# Charge and shape at the surface of a GrpB family protein

The site on this GrpB family protein from Anoxybacillus posed a problem of mixed chemistry. Basic and acidic side chains lay close together among aromatic rings and isoleucines, so a charge that suited one neighbor could repel the next.

Target sequence: MARKVEVVPFSEQWAEQFRCEADKMKDVFQNGCVEIYHIGSTSVPGMRAKPIIDIMVEVHNLDEVDRFNKQMAELGYEALGEHGIAKRRFFRKGGEERTHHVHVFQKGSEHIERHLAFKEYMVAHSDQAKEYSKLKQMLAQQFPLDIGSYIEGKDPFIKKAEQEALAWYRKRRKGKSSAAEMD

Starting minibinder, 67 residues: QEDEEDMDDEELEAEMMRYYVKLRALMRVLRRRRARGGPADDDDSDMDEVDEEIKEIKKMIMRLRRQ

Here is the predicted structure of the unmutated complex.
């Protein structure tokens, strides 16, 4: 049975739903954790999204994350290993009623830069965020039971936006790094 | 008046082919996304729904094979 493609208006509750889980993960990973980020569309104010919170955990040593699988399970998270992306640990909460995804990457991973670039770019460029939000709404209405067509319709926008976001993010970081050194 | 839901061999083969075509299309979506490293936006929630649809298609194929 095909599931309905669900894209809903931005919710002010998404930030709190992130924070509640992030606080629990700080307790699990403790000194192994470098930082925890709210990522994905639910982290962009005003963005329509599937109501599933994406959390990124930056750790010092990815290989040690597997030791915490039992503790994550006690919080309701299913550990899925790499789940198709090398050098990641992926966790999922909610069973068939998904509520949260957790992406764990080691400090220095290009995937950390990719996720932060996209988020910060969309936050800084409201015209791009509105365009993407409208595209998702349109595709979900056109393909309510066809996840494949929904995904394919988003691809041209996402490819362009990711390239622009990464270039913008790297340029901004170089500027910040130079300014900090002069101070 | 028969109230049967059985398929003849031609209908069964056609139905299985439709499922195999759909399965192949979804696997292609997965491969393309994984080759790219996944987009930085809600990719895994999209992939959750692809995974669930793949599971359902496999169940349907297995059911049809038993007929």
């Amino acid at each position: 049975m095909a599931r309905k493609v669900e894209v809903v208006p931005f919710s002010e509750q998404w930030a709190e739903q992130f924070r509640c889980e992030a606080d629990k993960m700080k307790d699990v990973f403790q000194n192994g954790c470098v930082e925890i980020y709210h990522i994905g569309s639910t982290s962009v104010p005003g963005m329509r999204a599937k109501p599933i919170i994406d959390i990124m955990v930056e750790v010092h040593n990815l290989d040690e994350v597997d030791r915490f699988n039992k503790q994550m399970a006690e919080l309701g998270y299913e550990a899925l290993g790499e789940h198709g992306i090398a050098k990641r640990r992926f966790f999922r909460k909610g069973g068939e009623e998904r509520t949260h995804h957790v992406h764990v990457f080691q400090k220095g991973s290009e995937h950390i830069e990719r996720h932060l670039a996209f988020k910060e770019y969309m936050v800084a460029h409201s015209d791009q965020a509105k365009e993407y939000s409208k595209l998702k709404q349109m595709l979900a209405q056109q393909f309510p039971l066809d996840i494949g067509s929904y995904i394919e319709g988003k691809d041209p926008f996402i490819k362009k936006a990711e390239q622009e976001a990464l270039a913008w993010y790297r340029k901004r970081r170089k500027g910040k790094s130079s300014a900090a050194e002069m101070d | 008046q028969e109230d049967e839901e059985d398929m003849d061999d031609e209908e069964l083969e056609a139905e299985m082919m439709r499922y195999y075509v759909k399965l192949r299309a979804l696997m292609r979506v997965l491969r393309r996304r994984r080759a790219r490293g996944g987009p930085a936006d809600d990719d895994d929630s999209d992939m959750d729904e692809v995974d669930e649809e793949i599971k359902e298609i496999k169940k349907m194929i297995m059911r049809l094979r038993r007929q």

The binder met the site with two helices and the loop between them. Each step tested replacements in the template, the best design up to that point. All structures and outcomes here reflect a prediction model's assessment, and none was measured in a laboratory.

## The loop and its flanks

In step 1, D41I/D42E/D44N/E52D was predicted to be harmless, though no improvement. Binder D41 had hydrogen-bonded to the target's S41 and Y132 and paired with its K136. Isoleucine lay against target R114, H115 and E162 instead, while binder E42 took over the hydrogen bonds. N44 lost the salt bridge to target R88, and D52 paired with three arginines, so gains may have offset losses.

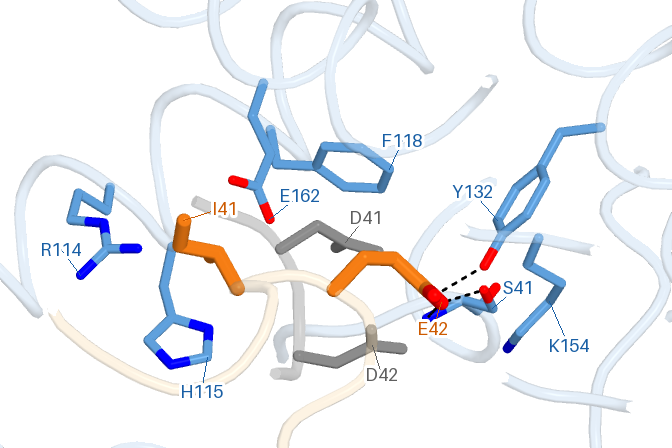
D41I/D42E near target S41, H115 and Y132, with the old binder laid onto the new pose, old side chains gray, new ones orange and target residues blue. In every panel, a dashed line is a polar contact in that particular model; a bond that most other predictions lack is treated as absent in the text.

Step 2, D41N/E49D, also came out as harmless. The uncharged N41 kept only its packing on target F118, but binder D42 picked up a hydrogen bond to target S41, and D49 formed a salt bridge with target K50. The starting design stayed as the template.

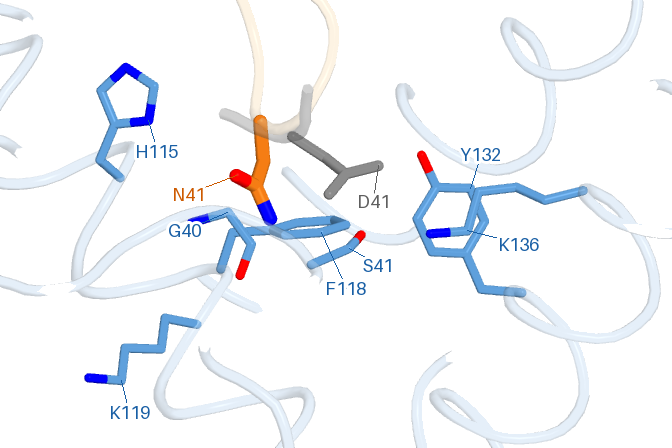
D41N beside target S41, F118, Y132 and K136.

R33K/A40P/D41R/E56V, step 3, was likewise predicted to be harmless and was not kept. Binder K33 preserved the salt bridge to target D155. P40, lacking an amide hydrogen, traded alanine's backbone hydrogen bonds for packing on target R114 and H115. R41 rested on target I158, while binder D42 bonded to target Y132.

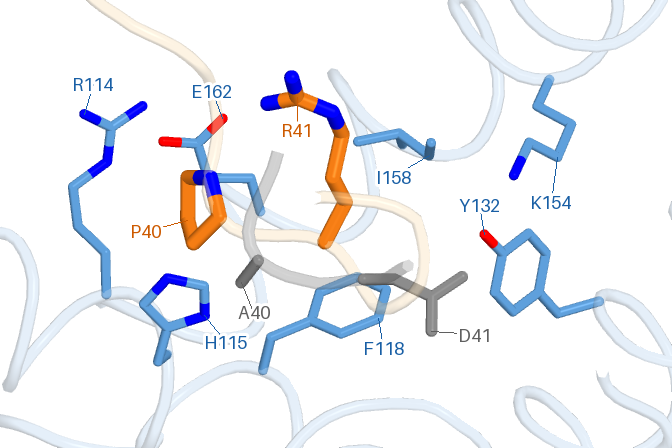
D41R/A40P among target R114, H115, Y132 and I158.

The lone replacement R36E in step 4 was predicted to be helpful and entered the template. At the end of the binder's first helix, arginine had paired with target D155 while lying against the positive K159. Glutamate formed a salt bridge with that lysine, plausibly turning an awkward neighbor into a partner.

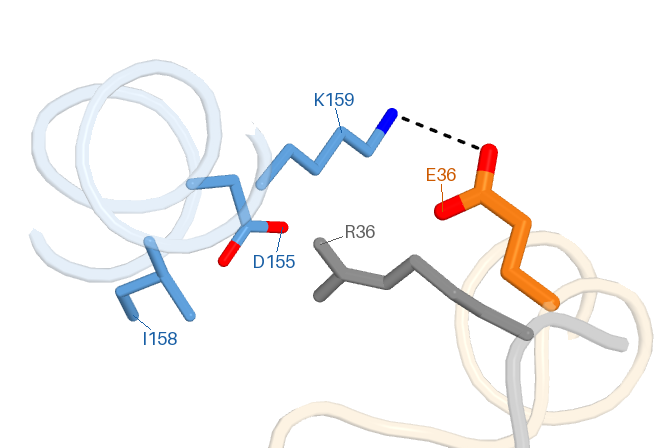
R36E beside target D155, I158 and K159.

For step 5, D41G, the prediction was harmful. Glycine gave up the hydrogen bonds, the salt bridge and the packing on target F118 and Y132. Binder D42 again bonded to target S41, this time without a rescue. Since isoleucine, asparagine and arginine had been tolerated alongside other replacements, lost bulk or a floppier loop may have mattered more than lost charge.

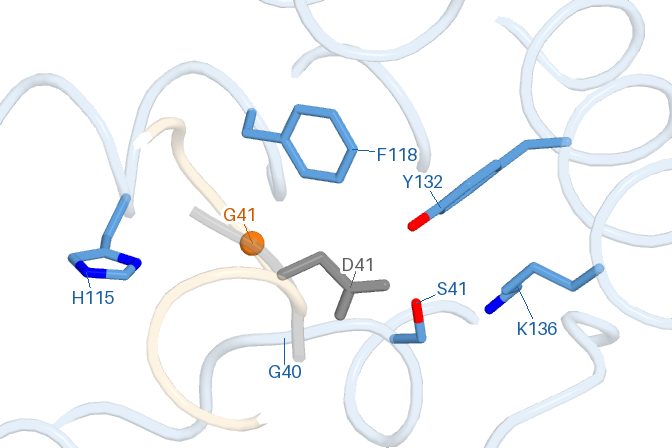
D41G near target S41, F118, Y132 and K136.

## The second helix and the loop leading into it

Step 6 introduced V21R/A40V/D48E/E53D, which was predicted to be helpful and was carried forward. Binder V40 spread across target R114, H115, F118 and E162. The longer E48 kept salt bridges to target R92 and R98 and engaged H101, while D53 hydrogen-bonded to the backbone of target R3. R21 made no lasting contact. A fuller fit was a likely reason, but no single replacement could be credited.

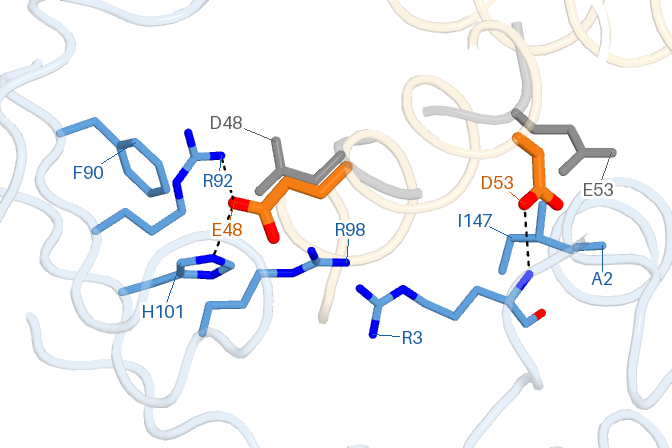
D48E/E53D with target A2, R3, R92, R98 and H101.

G38P/D41G, in step 7, was predicted to be very harmful. Binder P38 kept the backbone hydrogen bond to target R114 and added packing on I85, whereas G41 again lost its hold on target S41 and Y132. Step 5 made the glycine the likelier cause.

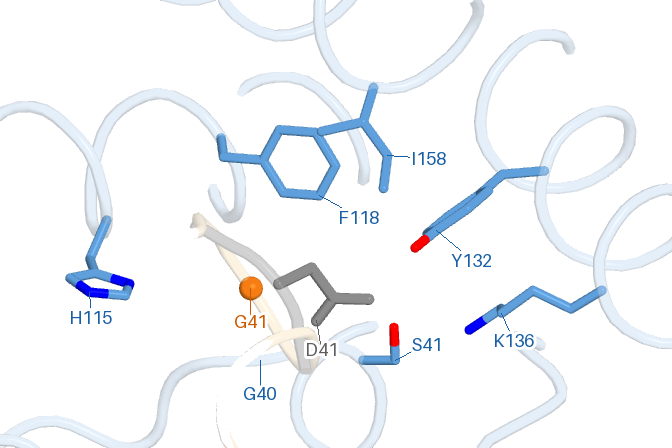
D41G with target S41, F118 and Y132.

On its own, D44G was predicted to be very harmful in step 8. Near the start of the binder's second helix, aspartate had paired with target R88 and packed on F90. Glycine did neither, and may also have loosened the helix, although step 10 would qualify this reading.

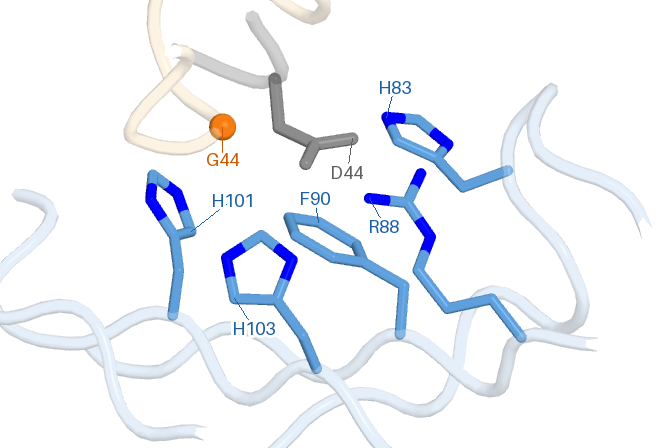
D44G facing target R88, F90 and H103.

Step 9 combined E36D/E49S/V50R/E52I, with a very harmful predicted effect. The model could not place this binder reliably, so no new contacts could be read. Binder E49 and E52 had paired with target K50, R3 and R98, and V50 had covered target I147. Removing two acids and adding an arginine plausibly suited this basic region poorly.

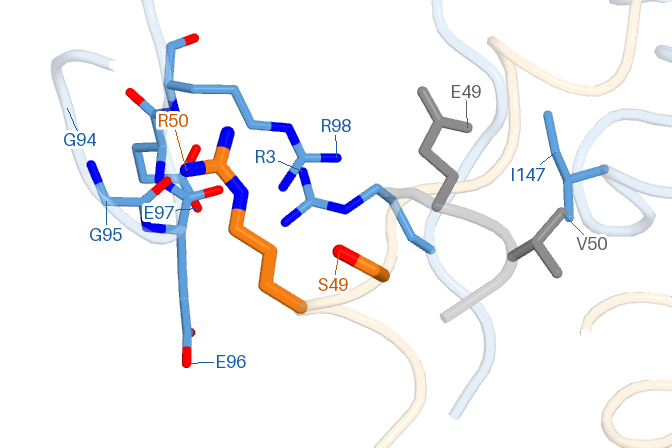
E49S/V50R near target R3, R98 and I147, with the variant laid onto the earlier design's pose.

P39K/V40P/D44G/E48D, step 10, was predicted to be harmless, leaving the template unchanged. Binder K39 gained a salt bridge to target E162, though it also approached the positive R114. P40 packed less widely than valine, and D48 lost target R98. G44 again lacked the bridge to target R88. The new lysine may have compensated, but the contacts did not clearly explain why glycine was tolerated here.

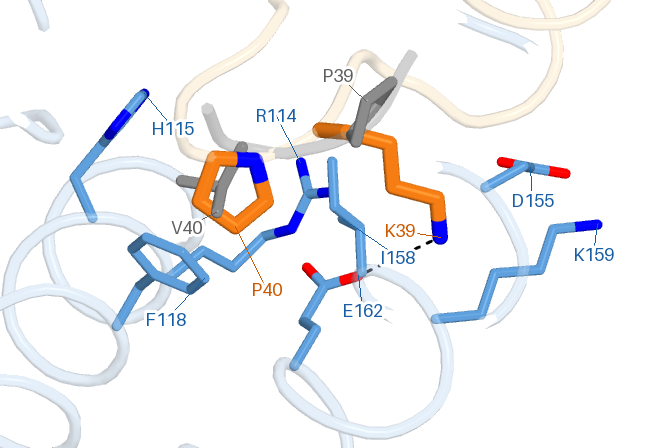
V40P/P39K among target R114, F118, I158 and E162.

In step 11, G38P/M47Q was predicted to be helpful, and the pair joined the template. Binder P38 packed on target I85 and kept the backbone bond to R114, and its ring may have steadied the loop. Q47 made no lasting contact, where methionine had only grazed target I151. Binder E36 lost its bridge to target K159. Proline offered the readier explanation, but was never tested alone.

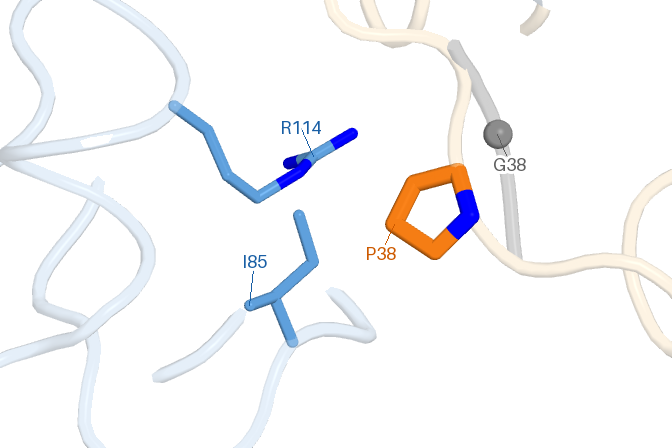
G38P against target I85 and R114.

## Along both helices

Step 12, V29L/S45V/E49T/E56L, was predicted to be very harmful. The binder shifted, and its R32 and R33 lost salt bridges to target E152 and D155. L29 retained only target I151 of valine's three partners, and V45 moved against that same residue. T49 lost the bridge to target K50, and L56 had no stable contact. The extra nonpolar bulk may have displaced the helices.

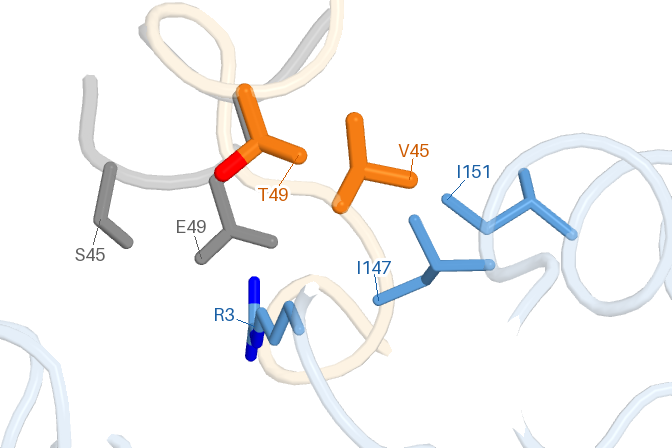
E49T/S45V near target R3, I147 and I151, with the old binder laid onto the new pose.

R33G alone, in step 13, also drew a very harmful prediction. Despite sitting near the like charge of target K154, the arginine had paired with D155. Glycine made no lasting contact and favors helices poorly. Lysine had preserved that pairing in step 3, suggesting that a positive charge was what counted.

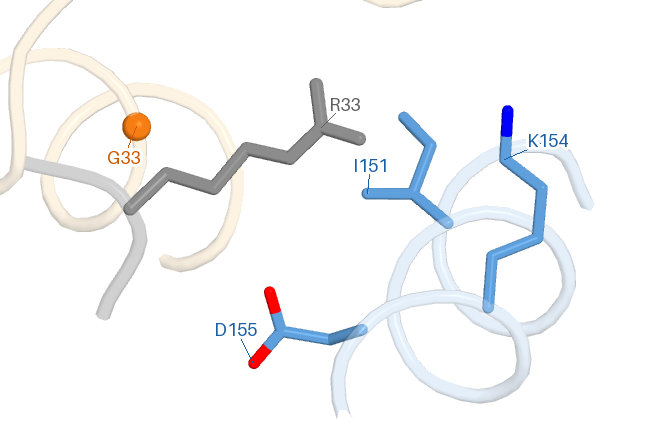
R33G beside target I151, K154 and D155.

The four replacements of step 14, D41G/D44E/S45G/E56Y, were together predicted to be very harmful. Binder E44 retained target R88 and F90, and Y56 gained packing on target M1 and A2. G41 once more shed its hydrogen bonds, however, and G45 put a flexible residue into the helix. The glycines were the likelier liabilities.

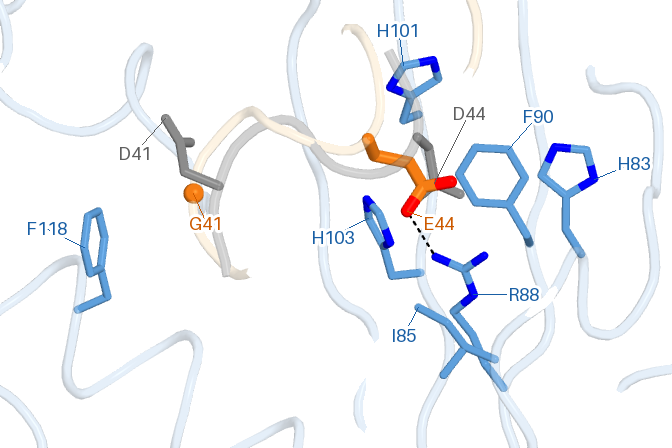
D44E/D41G with target R88, F90, H103 and F118.

For R33I/E52R, step 15, the predicted effect was again very harmful. Binder I33 packed on target I151 but could not pair with D155. R52 exchanged salt bridges to target R3 and R98 for a like charge beside R3. Either loss of charge complementarity could have contributed.

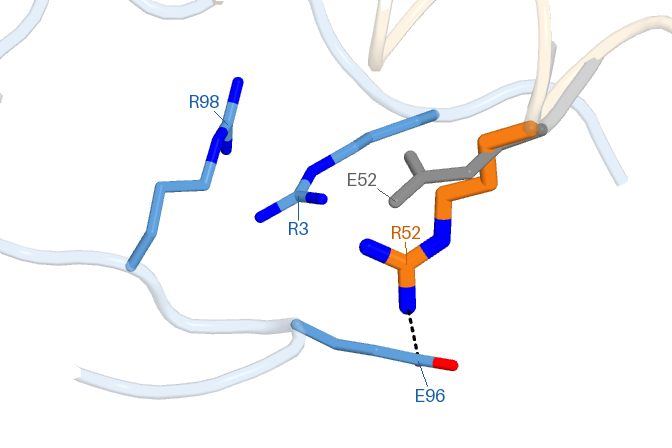
E52R near target R3, E96 and R98.

Step 16 paired D44G/E56Y and was predicted to be very harmful. Binder Y56 again lay on target M1 and A2, but this apparently could not make up for G44 losing target R88 and F90, echoing step 8.

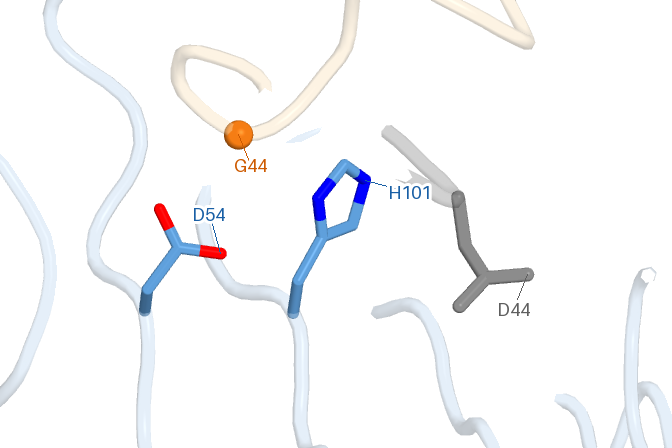
D44G near target D54 and H101, with the old binder laid onto the new pose.

## The whole interface

The best design was the template from step 11, carrying V21R/R36E/G38P/A40V/M47Q/D48E/E53D. It was predicted to be far better than the start, with a confidently modelled interface.

Final sequence: QEDEEDMDDEELEAEMMRYYRKLRALMRVLRRRRAEGPPVDDDDSDQEEVDEDIKEIKKMIMRLRRQ

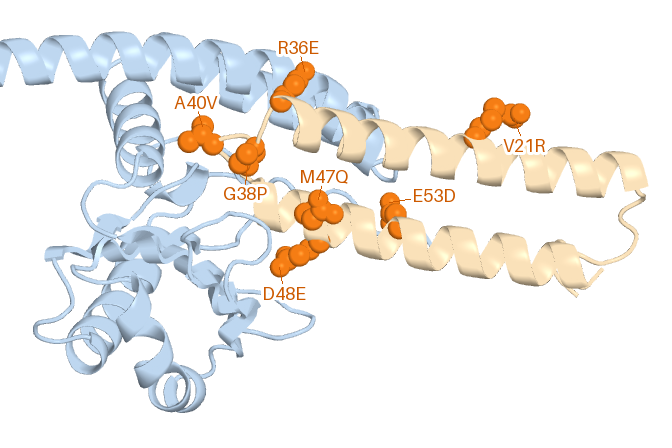
The final complex, with the target pale blue, the binder pale orange and side chains that differ from the start as orange spheres.

The predictions favored a binder whose charges followed the target's. On the first helix, that meant positive side chains at 32 and 33 facing target E152 and D155, with glutamate preferred to arginine at 36. On the second, it meant acids at 44, 46, 48, 49 and 52 facing target R88, K154, R92, K50, R98 and R3. Valines at binder positions 29 and 50 covered target I151 and I147.

In the loop, the favored design placed P38 on target I85, V40 on target H115 and F118, and D41 against target S41 and Y132. The evidence for P38 and V40 came only from combined replacements, and position 41 accepted several side chains when other residues changed too.

The predictions argued against glycine at binder positions 33 and 41, and in all but one combination at 44. They also disfavored combinations that stripped acids from 49 or 52, even where new nonpolar contacts appeared.